# Mutations in a minibinder against Sphingomonas Cas5

The target was the CRISPR-associated protein Cas5 from Sphingomonas.

Target sequence: MLGRRVQFRLLVSGALACFPRPEFSDALVSYDIITPIAALGLIERIHWKPAIRWRIRMIHLLAPVRTIDLVGPRGVMRALEAPCWALDIGFELTLRAGPRDSIDAHESMFLRKARRLDPESGYLGLLELPATLKLVSVHTSLDSAFDGPAQLDLGWLPFERVPKDPRRFRYFRAQAVDGVVTLPRQGEGVFS

Starting binder sequence: SIYKQRKFYIELLKAYIPNPEEIINRLADIIENRFKSIGASPEFMKELKRQIQEVKEEHKRQNQ

Computed backbone of the complex, before any changes:
């Protein structure tokens, strides 16, 4: 509850995305939305220091969850077609923060880089699937393309790595309520 | 740059030639709509469509 302040809103889109589920060995089958781990990778590419820790607060679904089955260079793939999300994000200072590390200073550093983003500012899972990132106001009206029930079960999504075993993940049950997925607090997930 | 993106997406479309025609057409539409949405010039779009058409013709030869 406290510490869930949204500092920035980032639009993330692409032509295709694929965030492979680990239980498939002979195909690349995507999760239904961008995973929090992948989202953090995109954000940290914009700005990261040991003094700060980013958090994904919410993921807004701005396009229908649609898949497309392909035979590609890496074999059979179930990818997401024309995905579009908004990420509500914030950061907190860590124990590595020094005297020059303030919330305002790091907000300014992030904004300076985020306003100059190239259209190809990362990848949506696989390296051949470029991401488009665009900073918007946290007050921007988001017209959800979610045309389903008030609640949509997205299943178990990985949201953080186990600290002492980086090959294991903590999962949370992802549910979109009116097109919005709210992430749990750090450490609240279930180990895989 | 936008020109590197066009090259990248055309190469991606070529990599998916083994797929059925419906899939190639869906990918082509996705690619065109993306460049339209970012405001690519008419000249850029004309060349993009030409390159997409070349891939569709190659697909037809390989699958017909």
């Amino acid at each position: 509850m406290l510490g869930r302040r949204v500092q920035f809103r980032l639009l993330v889109s692409g032509a295709l995305a694929c965030f492979p589920r680990p239980e498939f060995s002979d195909a690349l089958v995507s999760y239904d939305i961008i995973t929090p781990i992948a989202a953090l990778g995109l954000i940290e590419r914009i700005h990261w220091k040991p003094a700060i820790r980013w958090r994904i607060r919410m993921i807004h679904l701005l396009a229908p969850v649609r898949t497309i089955d392909l035979v590609g260079p890496r074999g059979v793939m179930r990818a997401l077609e024309a995905p579009c999300w908004a990420l509500d994000i914030g950061f907190e200072l860590t124990l590595r923060a020094g005297p020059r590390d303030s919330i305002d200073a790091h907000e300014s550093m992030f904004l300076r880089k985020a306003r100059r983003l190239d259209p190809e500012s990362g990848y949506l899972g696989l390296l051949e699937l470029p991401a488009t990132l665009k900073l918007v106001s946290v007050h921007t009206s988001l017209d959800s393309a979610f045309d389903g029930p008030a609640q949509l079960d997205l299943g178990w999504l990985p949201f953080e790595r186990v600290p002492k075993d980086p090959r294991r993940f903590r999962y949370f049950r992802a549910q979109a309520v009116d097109g919005v997925v709210t992430l749990p607090r750090q450490g609240e997930g279930v180990f895989s | 740059s936008i020109y590197k993106q066009r090259k990248f997406y055309i190469e991606l479309l070529k990599a998916y030639i083994p797929n059925p025609e419906e899939i190639i057409n869906r990918l082509a539409d996705i690619i065109e709509n993306r460049f339209k949405s970012i405001g690519a010039s008419p000249e850029f779009m004309k060349e993009l469509k030409r390159q997409i058409q070349e891939v569709k013709e190659e697909h037809k030869r390989q699958n017909q």

All structures and mutational effects were obtained by computation, and none was measured experimentally.

## Variant 1: Y16->Q

Introduced into the binder, Y16->Q gave a predicted affinity that was severely compromised. In the starting design, Y16 on binder helix 1 lay against target L70, V71, G72 and M77. With glutamine there, the binder could not be placed reliably on the target, suggesting that this design depended on the ring's broad contact. The starting design remained the current lead.

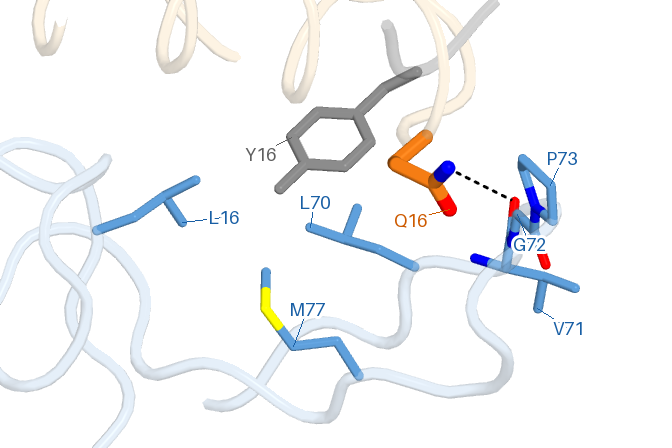
Y16->Q is shown near target L70, V71, G72 and M77, with the old side chain gray, the new one orange and target residues blue. Each close-up shows one of several predicted models, with close polar atoms joined by dashes; the text follows the consensus of the predictions, so the two can differ.

## Variant 2: Y16->N and L27->I

If Y16->N and L27->I were made together, binding was expected to be much poorer. Asparagine removed the aromatic ring, while isoleucine reshaped a helix 2 side chain that had touched target L16, I68 and L70. No dependable binding mode emerged, and the effects of the two mutations could not be separated.

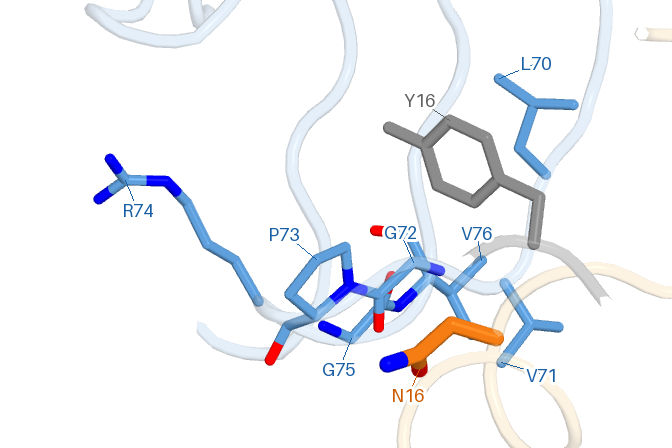
Y16->N is overlaid on the earlier design's pose, near target L70, V71, G72 and P73.

## Variant 3: Y9->F

The Y9->F substitution reduced predicted affinity for the target. Y9 on binder helix 1 had rested on target A15 and P130, whereas phenylalanine reached only A15. Binder R34 also lost its packing against target G14 and A15, so removing the hydroxyl may have altered how both helices sat on this patch.

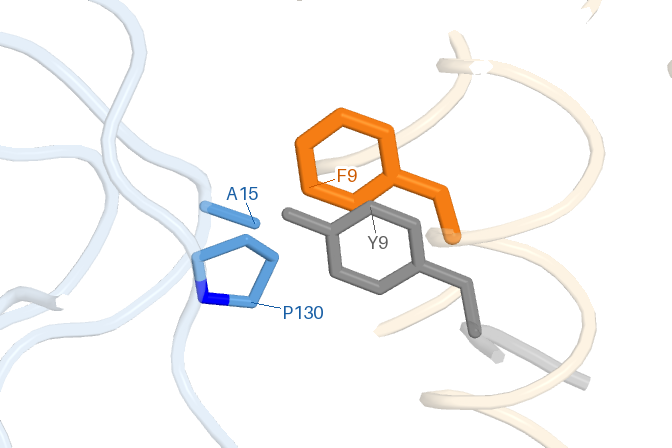
Y9->F is shown beside target A15 and P130.

## Variant 4: L27->N

Placed in binder helix 2, L27->N gave a greatly weakened predicted affinity. Leucine had met a hydrophobic cluster formed by target L16, I68 and L70, and the variant had no well-defined position on the target. A short polar amide was probably a poor match for these aliphatic side chains.

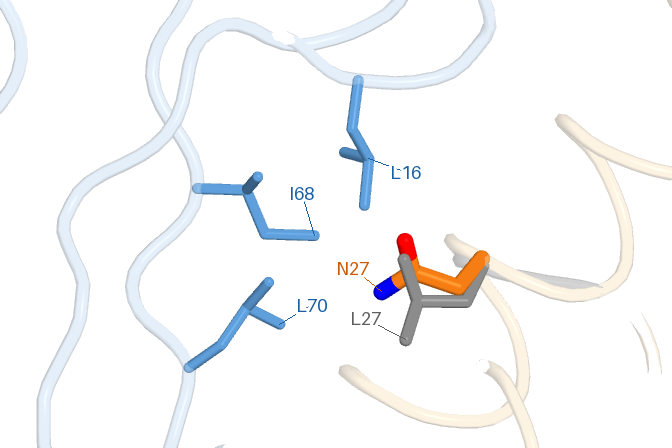
L27->N is superimposed on the earlier design's pose, with target L16, I68 and L70.

## Variant 5: N19->Y

With N19->Y, binding was predicted to be far poorer. N19, in the loop between the binder's helices, had touched target L70 and V71 and formed a hydrogen bond to the V71 backbone. The new complex could not be modelled with confidence, perhaps because a bulky ring could not reproduce that close polar contact.

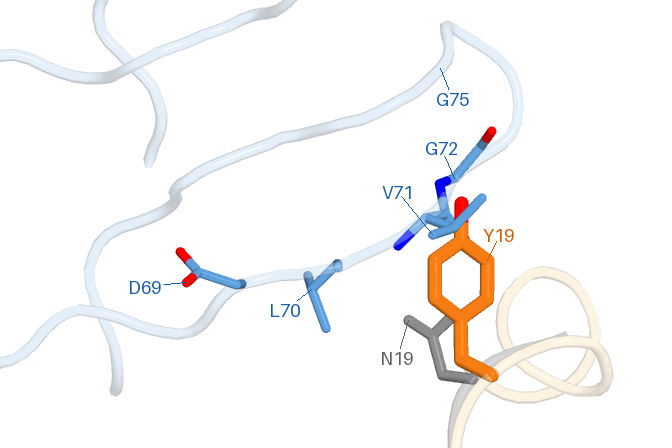
N19->Y is laid over the earlier design's pose, alongside target D69, L70, V71 and G72.

## Variant 6: N19->Q

The N19->Q substitution sharply reduced computed affinity. Glutamine retained the amide chemistry of the residue that had bonded to the target V71 backbone, yet no reliable complex was obtained. The starting design apparently had little tolerance for even one extra methylene here.

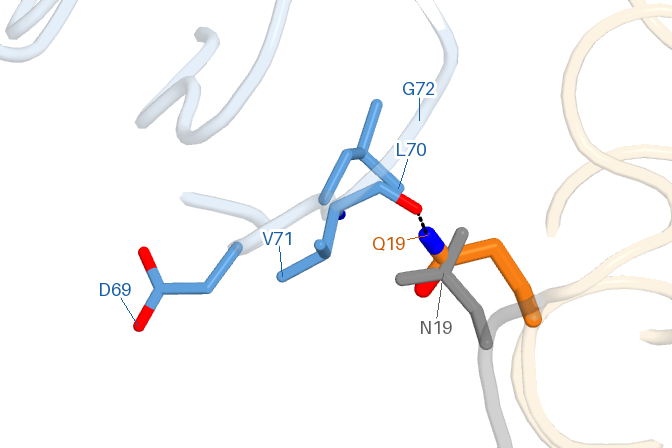
N19->Q is shown next to target D69, L70, V71 and G72.

## Variant 7: L12->E

Introduced into binder helix 1, L12->E left the modelled affinity badly compromised. Leucine had only grazed target L16, E128 and L129, but with glutamate the binder's placement became uncertain. Repulsion from target E128, or the cost of burying a charge beside leucines, may have been responsible.

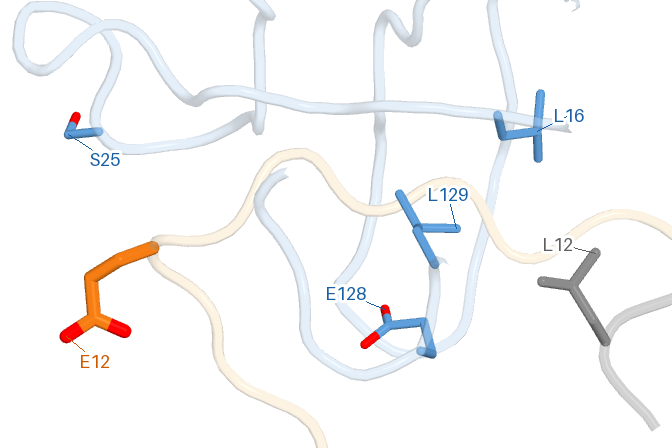
L12->E is overlaid on the earlier design's pose, near target L16, S25, E128 and L129.

## Variant 8: R26->I

If R26->I was made, binding was expected to be poorer. R26 on binder helix 2 had lain along target I68 and formed a salt bridge with target E81. Isoleucine made only marginal contact with E81, and binder L27 also lost touch with target I68. The length and positive charge of arginine both seemed useful here.

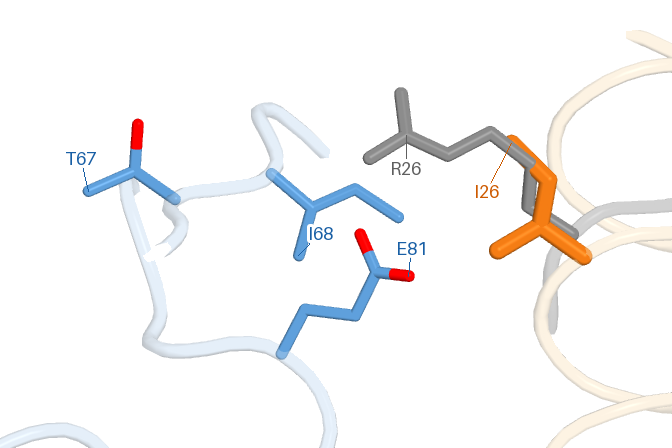
R26->I is shown with target T67, I68 and E81.

## Variant 9: Y9->P

The Y9->P substitution greatly reduced predicted affinity. It removed the ring that had covered target A15 and P130, and no convincing bound arrangement was found. Proline lacks a backbone amide hydrogen and probably also disturbed binder helix 1.

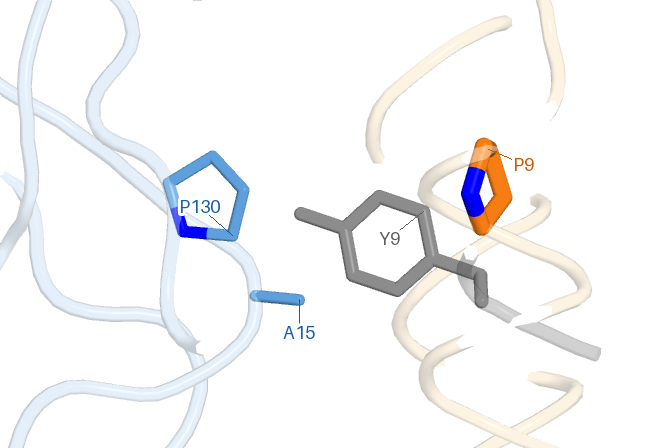
Y9->P is shown beside target A15 and P130.

## Variant 10: Y9->L and R34->Y

Introduced together, Y9->L and R34->Y gave a predicted affinity that was greatly improved. Both binder positions kept their partners: L9 contacted target A15 and P130, while Y34 on helix 2 lay against target G14 and A15 and hydrogen-bonded to T132. Binder Q5 gained contact with target P130 and a hydrogen bond to T132, although binder F8 separated from target E128 and binder L27 from target I68.

A rigid aromatic ring may have suited the small residues of the target G14–A15 loop better than a flexible, charged arginine, but neither mutation was tested alone. Both were carried forward in the current lead.

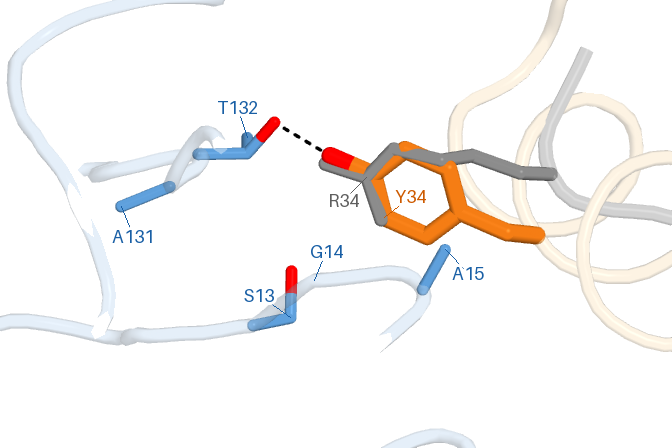
R34->Y is shown near target S13, G14, A15, A131 and T132.

## Variant 11: L9->F

When L9->F was made in the current lead, binding was predicted to be better. Phenylalanine touched target A15 and P130, as leucine had, and its flat face may have fitted the proline ring more closely. Binder F8 gained contact with target L129, while binder Q5 lost its hydrogen bond to target T132.

F9 had been unfavorable in variant 3, but there it replaced tyrosine and was accompanied by R34. The design with F9 and Y34 became the current lead.

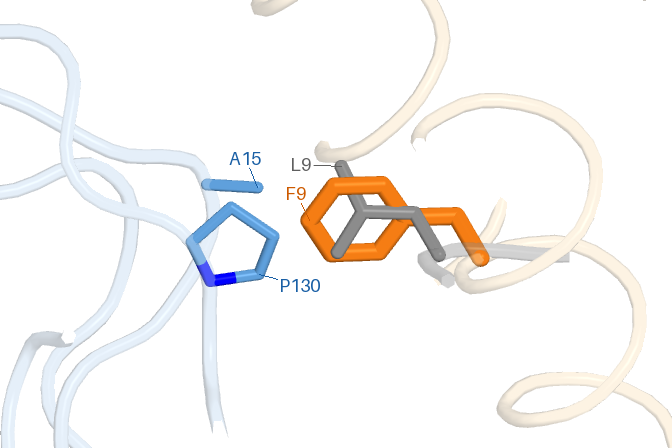
L9->F is shown beside target A15 and P130.

## Variant 12: N19->Q

The N19->Q substitution, repeated in the current lead, reduced modelled affinity. Like asparagine, glutamine touched target V71 and hydrogen-bonded to its backbone, and binder L27 even gained contacts with target I68 and L70. The contacts therefore did not explain the decline, which was milder than in variant 6.

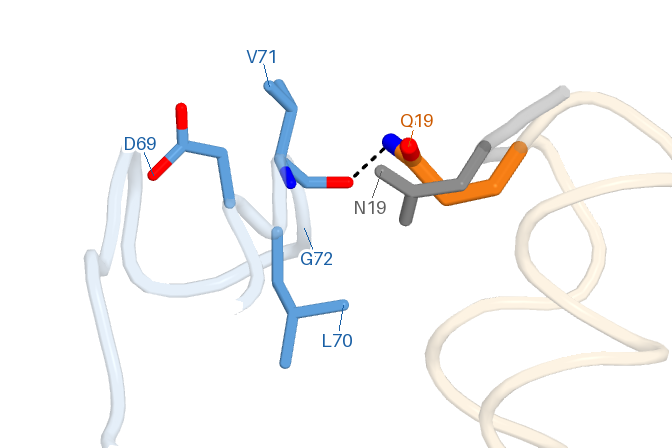
N19->Q is shown with target D69, L70, V71 and G72.

## Variant 13: N19->F and L27->W

Introduced into the current lead, N19->F and L27->W gave a computed affinity that was heavily compromised. Phenylalanine had no side-chain group to replace the hydrogen bond from binder N19 to target V71, and tryptophan may have been too large where binder L27 had met target L16. The complex was not reliably resolved, and neither mutation could be singled out.

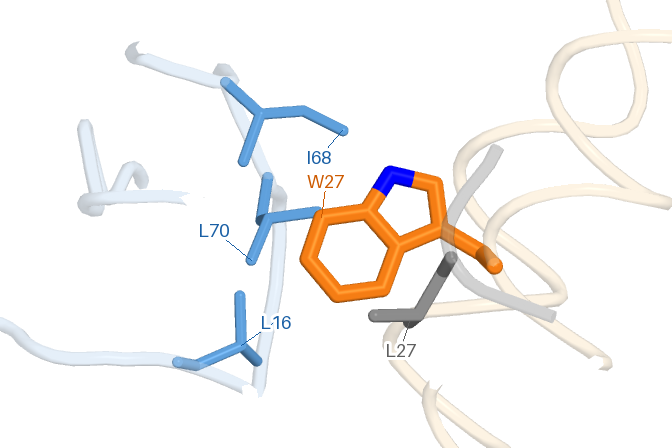
L27->W is shown near target L16, I68 and L70.

## Variant 14: Q5->V and F9->I

If Q5->V and F9->I were made in binder helix 1, binding was expected to be much poorer. Valine touched target P119, E120 and P130 but gave up glutamine's hydrogen bond to the P119 backbone. Isoleucine kept contact with target P130 but no longer reached target A15.

Elsewhere, binder F8 lost target L129 and binder I30 lost target L16. New contacts from binder A15 to target P73, and from binder L27 to target I68 and L70, did not compensate. Both new residues were beta-branched and may have destabilized the helix, although their separate contributions were unknown.

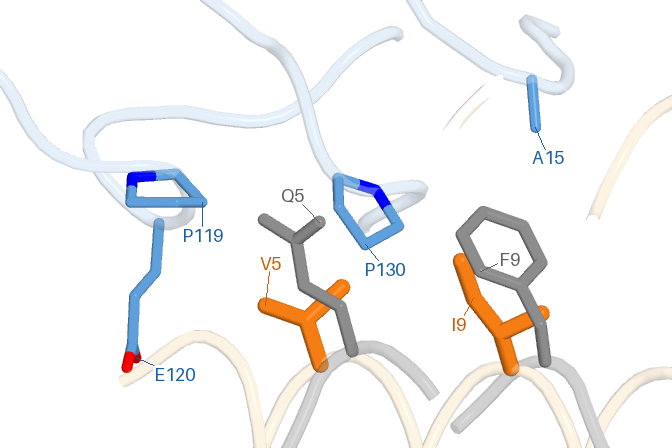
Q5->V and F9->I are shown with target A15, P119, E120 and P130.

## Variant 15: Y16->Q

The Y16->Q substitution, now made alongside F9 and Y34, enhanced predicted affinity. Glutamine gave up tyrosine's contacts with target G72 and M77, kept those with L70 and V71, and formed a hydrogen bond to the V71 backbone, while binder N19 lost its own. Binder A15, L27 and Y34 gained contacts with target V71, L70 and P130, respectively. Binder Q5 lost its bond to target P119, and binder F8 its contact with target P130.

The same mutation had been highly unfavorable in variant 1. Plausibly, F9 and Y34 now anchored the binder well enough for a hydrogen bond to replace the ring's broader contact. Q16 was retained.

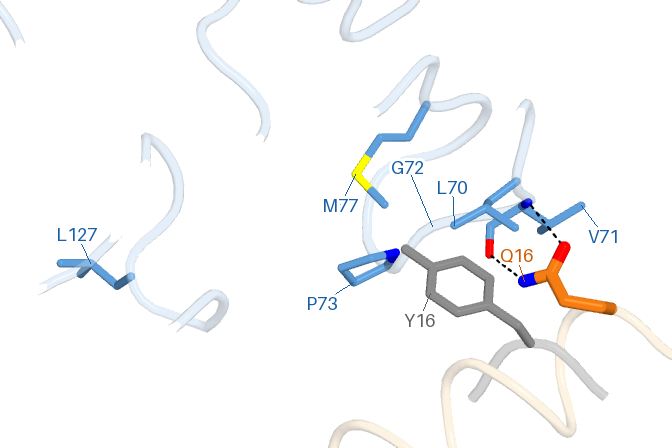
Y16->Q is shown near target L70, V71, G72, P73 and M77.

## The final design and the target's preferences

The best design was variant 15, which differed from the start by Y9->F, Y16->Q and R34->Y. Its interface was modelled with confidence, and its predicted binding was far better than that of the starting design.

Final binder sequence: SIYKQRKFFIELLKAQIPNPEEIINRLADIIENYFKSIGASPEFMKELKRQIQEVKEEHKRQNQ

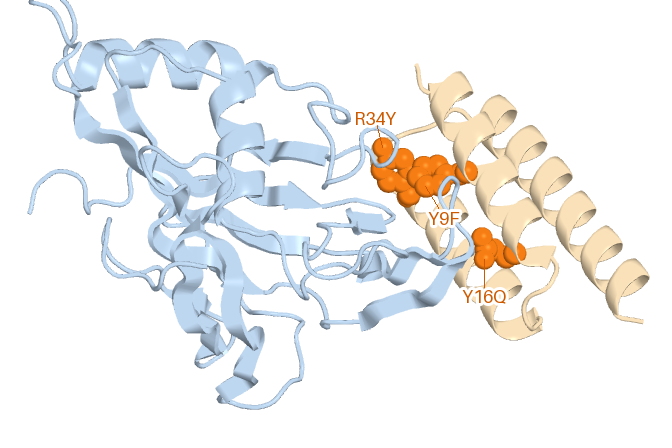
The whole final complex is shown with the target pale blue, the binder pale orange and the side chains that differ from the start as orange spheres.

The predictions favored aromatic coverage of the target loops around G14, A15 and P130, supplied by binder F9 in combination with Y34. Nearby in the final design, binder Q5 hydrogen-bonded to target E120, and binder F8 lay against target E128 and L129. Along the target strands, the predictions favored a long, positively charged R26 facing target E81 and a hydrophobic L27 against target L70, with binder I30 covering target A15 and L16. The target V71 backbone accepted an amide partner in each successive lead, first binder N19 and finally Q16, although Q16 was favored only once F9 and Y34 were present.

The predictions disfavored proline at binder position 9, a negative charge at 12, isoleucine at 26, a small polar residue at 27 and paired beta-branched residues at 5 and 9. Every variant that enlarged binder N19 also fared worse. Because the same mutation could have opposite predicted effects in different leads, these preferences depended on the rest of the binder.